Interviewer: The target is bacterial small ribosomal subunit protein bS20: MANIKQQIKRNKTNEKARKRNASKKSAFRTAIKKVKLAVAANDLANAELLLKEAFRLIDKSVSDGVQHQNTAARRKSQLSTLVNTLK

The starting nanobody, numbered sequentially, is: EVQLVESGGGVVQPGGSLRLSCAASGFISSFDTMYWYRQAAGIERELIATITKSGFTNYVDSVKGRFTISRDNSENTMYLQMNSLRAEDTGLYYCAADDLSVRSGETDDYWGQGTLVTVSS

Predicted starting complex, target first:
Amino acid sequence: MANIKQQIKRNKTNEKARKRNASKKSAFRTAIKKVKLAVAANDLANAELLLKEAFRLIDKSVSDGVQHQNTAARRKSQLSTLVNTLK
Amino acid sequence: EVQLVESGGGVVQPGGSLRLSCAASGFISSFDTMYWYRQAAGIERELIATITKSGFTNYVDSVKGRFTISRDNSENTMYLQMNSLRAEDTGLYYCAADDLSVRSGETDDYWGQGTLVTVSS
Repeated sequence: MANIKQQIKRNKTNEKARKRNASKKSAFRTAIKKVKLAVAANDLANAELLLKEAFRLIDKSVSDGVQHQNTAARRKSQLSTLVNTLK
Repeated sequence: EVQLVESGGGVVQPGGSLRLSCAASGFISSFDTMYWYRQAAGIERELIATITKSGFTNYVDSVKGRFTISRDNSENTMYLQMNSLRAEDTGLYYCAADDLSVRSGETDDYWGQGTLVTVSS
């Protein structure tokens, strides 16, 4: 029983970390989603614009430590290939 | 829980044809775009074809004119018709699907285990 306050504090700290990491991941994942939505609408001009923003946020995610450099490079390559299918 | 299962892979001679299937389980009303990827040994997985919920299709240059992607939303099944197969088409073929209605809309949300295609004489 003496550990209830410590466990509550530990749970709140862990939840705060999960929310912060989820928010950082949501930024580049939302940017990726916007590219995919533009591609699904066959909108090359918008897809190319959104691709630049997605690259910026994917690179930022590596700097923020929420994704590994190799994974980020794969995502950028895959998104570029996807947009290029519209050309 | 959504699962994707590929089938139809096999061994074929150059110039031959194969038809791959990707069956989905679970709730499919959320799939917006479906994809075919392939991975040759020692190479990163590459996108080859896409099809949207509305039926728009796109292909990478290396498969245009030879491969046809299609989708039967009532059966939750996507297909890849592969004609004029070449040795460089050899690899593990994966289907993938996006549900863009959720916060995580990346194609990596739902992946199959792959089906092996071998093009050899």

All structures and changes in binding here are computed, not measured.

The first variant pairs T50S and Y59D in the binder's CDR2, where T50 grazes target L82 and Y59 grazes target T85. What happens to affinity?

Designer: It is predicted to fall. No reliable pose emerges, and neither substitution can be blamed alone.

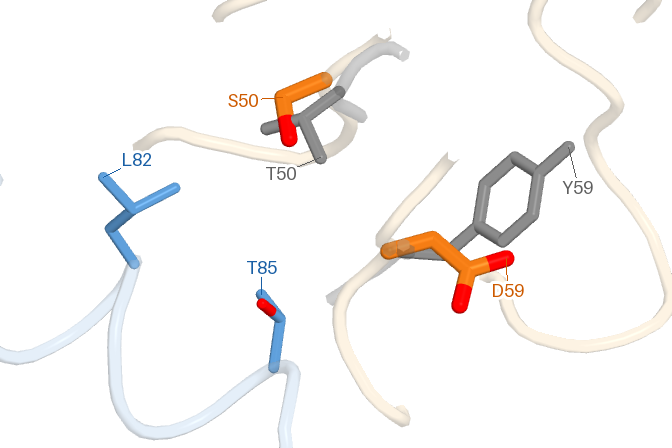
T50S and Y59D near target L82 and T85, with old side chains gray, new ones orange and target residues blue. These views use one predicted model apiece and draw its polar contacts as dashes; only those that persist from model to model count as bonds in the text.

Interviewer: In CDR3, S101 brushes target K33 and V102 makes a backbone hydrogen bond to it. Would S101F with V102Y tighten or loosen the grip?

Designer: Loosen it, the predictions say. Two aromatic rings may crowd the loop, but the pose is too uncertain to tell.

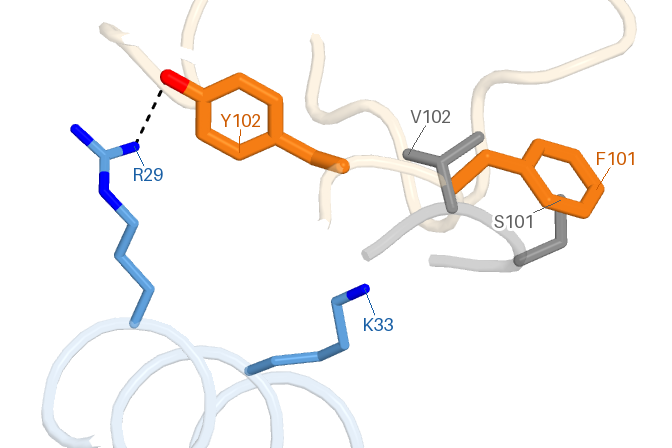
S101F and V102Y near target R29 and K33.

Interviewer: Binder N58 rests on target T85, while binder L100 lies against target K33, K36 and L37, with a backbone hydrogen bond to K33. Is N58H with L100D likely to be stickier?

Designer: No, it is predicted to be less sticky, with no dependable pose. Aspartate may forfeit leucine's nonpolar contacts, though the histidine could also contribute.

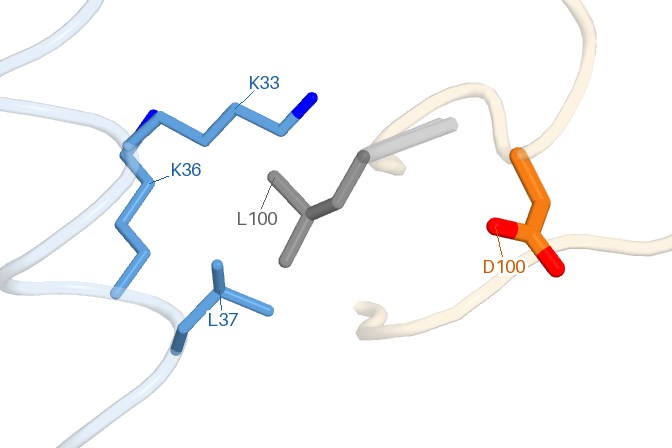
L100D, overlaid on the earlier pose, with target K33, K36 and L37.

Interviewer: How does Y59S, replacing the tyrosine that grazes target T85, affect affinity?

Designer: There is no discernible predicted effect, so the baseline stays. Serine makes no steady contact, while binder F56 meets target N42 and binder D109 forms a salt bridge with target K36. The ring seems dispensable.

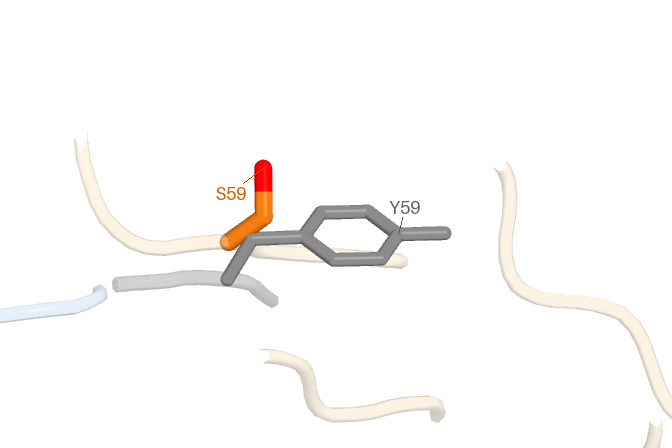
Y59S, with no target residue close enough to draw.

Interviewer: T52 in CDR2 sits against target A40. What does T52I do to the grip?

Designer: It tightens the modelled grip and becomes the baseline. Isoleucine keeps that contact, perhaps suiting alanine's methyl group in this setting. Binder F56 and N58 gain contacts with target N42 and L86, respectively.

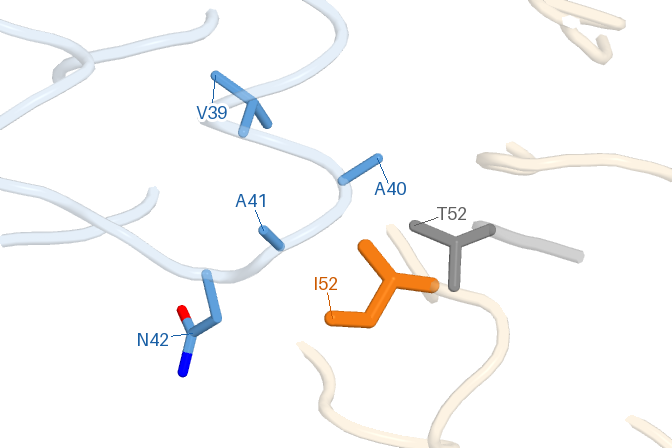
T52I beside target V39, A40, A41 and N42.

Interviewer: Binder T50 now lightly touches target L82 and T85. Is T50N stickier?

Designer: No, it is predicted to be far less sticky. The pose is uncertain, but a longer, more polar side chain may fit poorly beside the target's leucine.

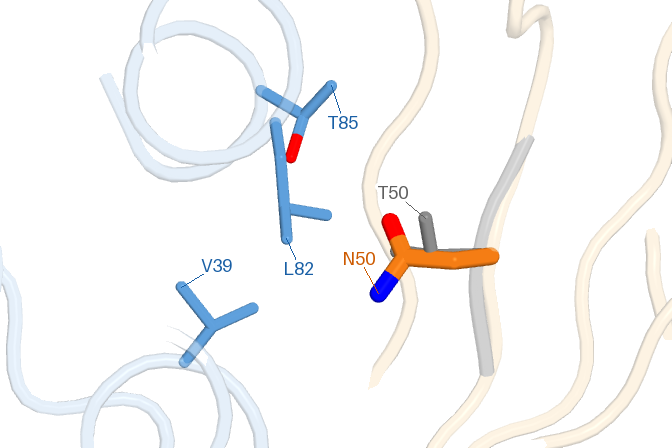
T50N, overlaid on the earlier pose, with target V39, L82 and T85.

Interviewer: Binder N58 lies against target T85 and L86. What is the effect of N58M?

Designer: Predicted affinity drops sharply, and no clear pose remains. The site may need a compact, polar side chain.

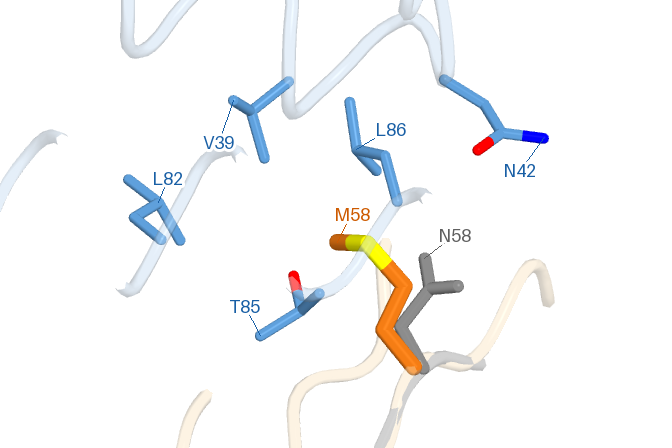
N58M, overlaid on the earlier pose, with target N42, T85 and L86.

Interviewer: T33 in CDR1 just reaches target A40. Would T33L tighten or loosen the grip?

Designer: Tighten it, by prediction, so it joins the baseline. Leucine settles against target K36 and A40, probably because it extends far enough to cover the alanine and the lysine's hydrocarbon stem.

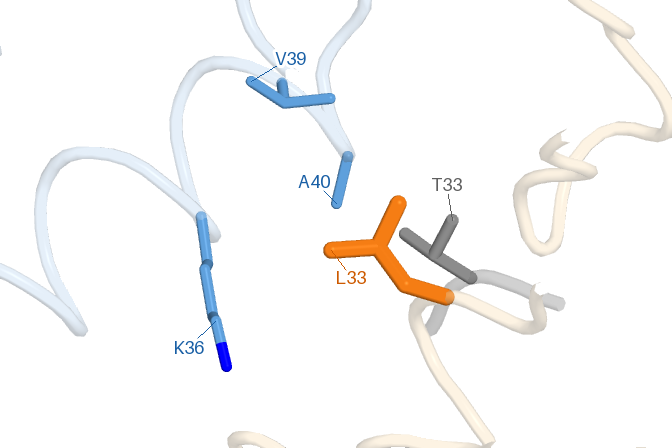
T33L beside target K36, V39 and A40.

Interviewer: D108 in CDR3 has no steady target contact. Does D108I make the binder stickier?

Designer: Yes, it is expected to, and it is carried forward. Isoleucine only skims target K36, but other contacts shift. Binder G105 gains a backbone hydrogen bond to target K36, and binder I52 and E106 meet target N42 and R75, respectively. Binder Y35 eases off target L82, and binder L100 off target K33. The benefit may come from the loop resettling.

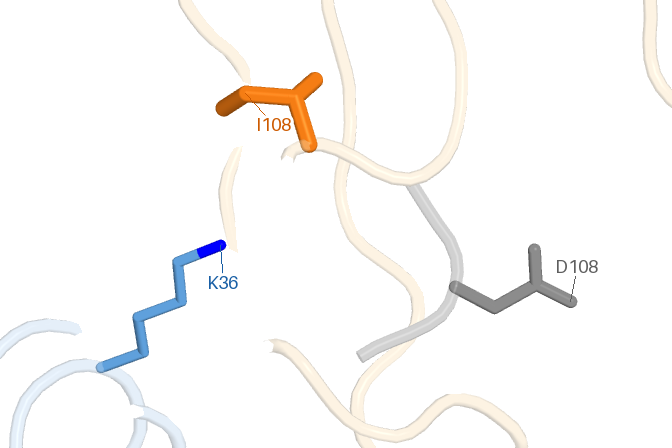
D108I near target K36, with the old binder overlaid on the new pose.

Interviewer: E106 in CDR3 lies against target R29 and R75, forming salt bridges with both. How does E106Y affect affinity?

Designer: Computed affinity is about the same, so glutamate stays. Tyrosine contacts target F28, R29, I32 and R75 and hydrogen-bonds to target Q67. That broader contact plausibly offsets the lost charge pairing.

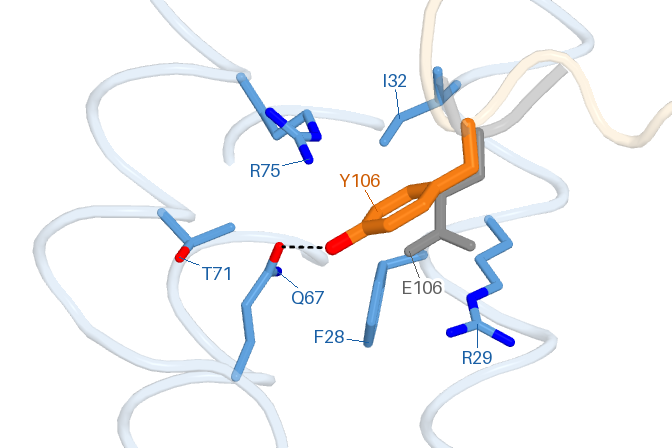
E106Y among target F28, R29, I32, Q67 and R75.

Interviewer: Y35 in CDR1 brushes target K36 and L82. Which way does Y35R move the grip?

Designer: It loosens the predicted grip greatly, leaving no trustworthy pose. A charge may be a poor replacement for an aromatic ring next to the target's leucine.

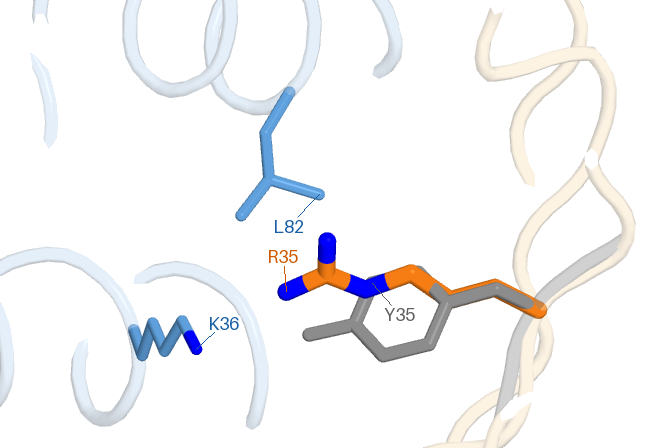
Y35R, overlaid on the earlier pose, with target K36 and L82.

Interviewer: D32 in CDR1 grazes target A40, and binder I52 rests on target A40 and N42. Is D32S with I52T stickier?

Designer: Yes, by prediction, and both enter the baseline. Serine still grazes target A40, and threonine rests on that residue alone. Binder L33 now reaches target V39, and binder N58 hydrogen-bonds to target N42. Since isoleucine outranks threonine in the earlier comparison, losing the aspartate may be what helps, but no variant isolates it.

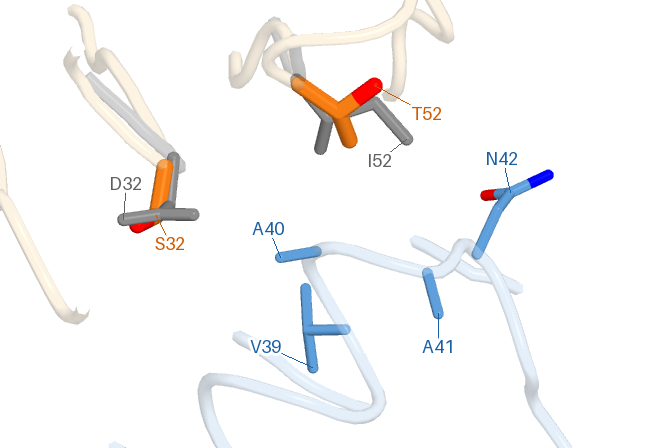
D32S and I52T beside target V39, A40, A41 and N42.

Interviewer: With binder T52 back against target A40, what does T52R do to affinity?

Designer: Predicted affinity falls steeply. Arginine contacts target A40 and N42, hydrogen-bonding to N42 and the target's V39 backbone, and binder N58 bonds to the target's T85 backbone. However, binder L33 loses target V39, while binder F56 and N58 lose their hold on target N42. The long side chain seems to displace its neighbours.

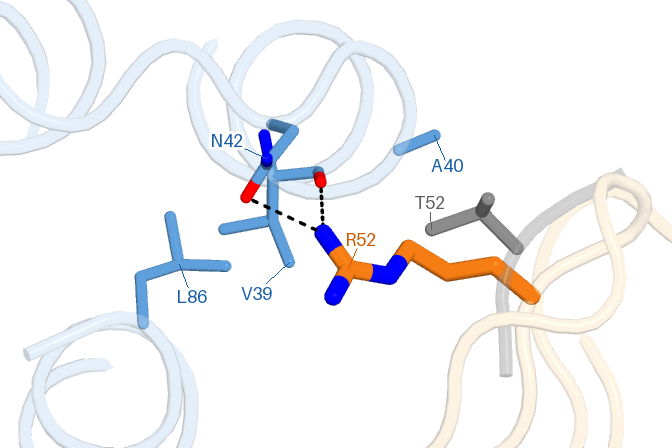
T52R beside target V39, A40, N42 and L86.

Interviewer: In CDR3, L100 lies against target K33, K36 and L37, and S104 skims target R29 and K33. Would L100I with S104N tighten or loosen the grip?

Designer: Loosen it considerably, as modelled. Isoleucine keeps the backbone hydrogen bond to target K33 but loses all of leucine's packing. Asparagine skims only target R29, and binder R103 loses its backbone bond to target K33. Leucine's shape may matter as much as its greasiness, though the two substitutions aren't separated.

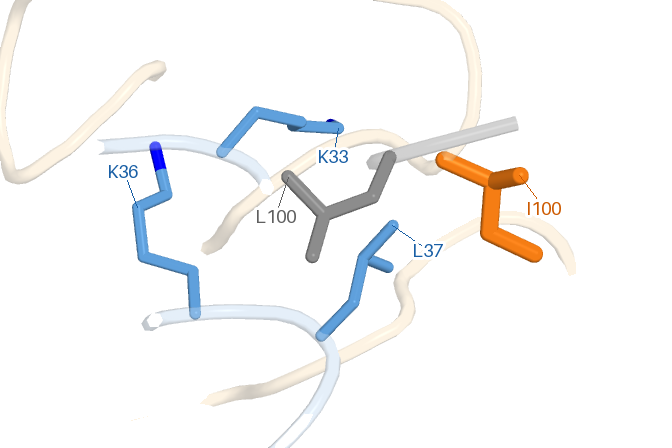
L100I beside target K33, K36 and L37.

Interviewer: In CDR2, T50 grazes target L82 and T85, and F56 leans on target N42. Is T50S with F56R stickier?

Designer: No, it is predicted to be much less sticky. Serine grazes only target T85. Arginine lies against target N42, hydrogen-bonding to it and to the target's V39 and A40 backbones. Binder E106 and T107 gain bonds to target K36 and Q78, respectively. Yet binder N58 loses its bond to target N42 and its contact with target L86, and binder R103 loses its bond to target K33. Those losses may outweigh the gains, and either substitution could be responsible.

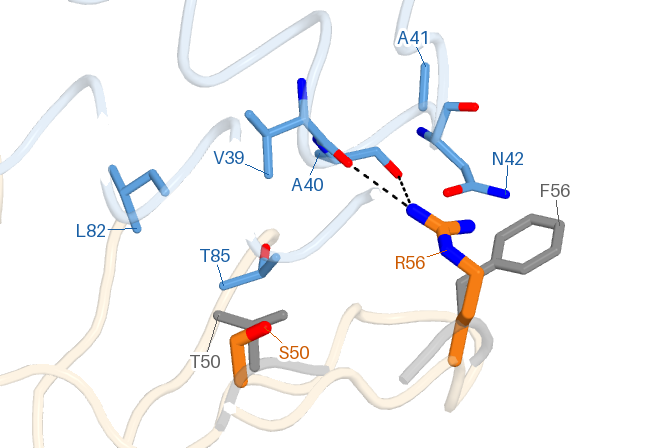
T50S and F56R near target V39, A40, N42, L82 and T85.

Interviewer: Binder Y35 still lightly touches target K36 and L82. What is the effect of Y35D?

Designer: Predicted affinity decreases greatly, with no reliable pose. Since both charges fare badly, repulsion from the lysine can't be the whole explanation. The ring may support the binder's own structure, as its sparse target contacts don't account for such losses.

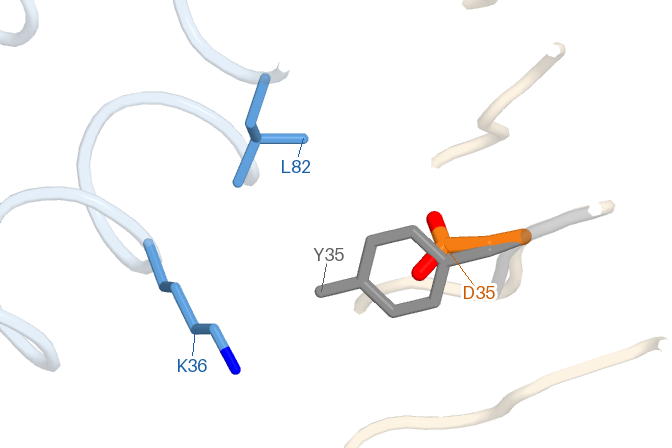
Y35D, overlaid on the earlier pose, with target K36 and L82.

Interviewer: Which design ranks best overall?

Designer: The one carrying D32S, T33L and D108I, with position 52 back at threonine. Its predicted binding is far better than the start's, with moderate confidence in the modelled interface. Its sequence is: EVQLVESGGGVVQPGGSLRLSCAASGFISSFSLMYWYRQAAGIERELIATITKSGFTNYVDSVKGRFTISRDNSENTMYLQMNSLRAEDTGLYYCAADDLSVRSGETIDYWGQGTLVTVSS

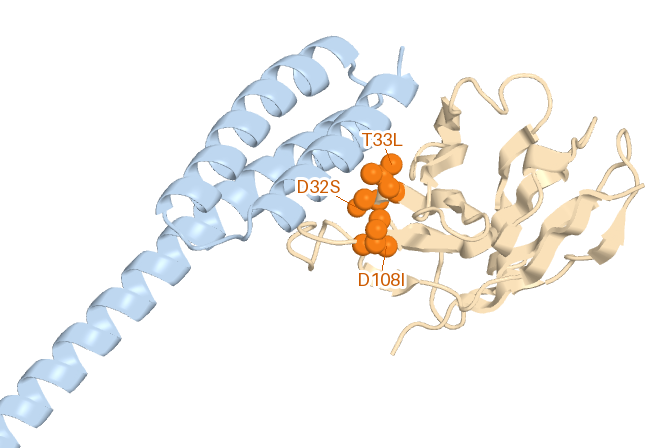
The final complex, with the target pale blue, the binder pale orange and side chains that differ from the start as orange spheres.

Interviewer: What does this target want from a binder?

Designer: The predictions favor nonpolar side chains against its helices: binder L33 on target K36, V39 and A40, binder L100 on target K33, K36 and L37, and framework L47 on target T81 and L82. In CDR2, they favor threonine or isoleucine at 52 against target A40, F56 against target N42, and a compact, polar N58 linking target N42, T85 and L86.

CDR3 serves the target's basic residues. Binder D98 pairs with target K36, and binder E106 with target R29 and R75, though tyrosine does about as well at 106. The loop also makes backbone hydrogen bonds to target K33 and K36, and isoleucine is preferred to aspartate at 108.

On the binder, the predictions disfavor either charge at 35, asparagine at 50, arginine at 52 and methionine at 58. Paired substitutions also suggest caution in replacing L100 or F56, or putting aromatic rings at 101 and 102. Extra hydrogen bonds appear to be a poor trade when they disturb the contacts around them.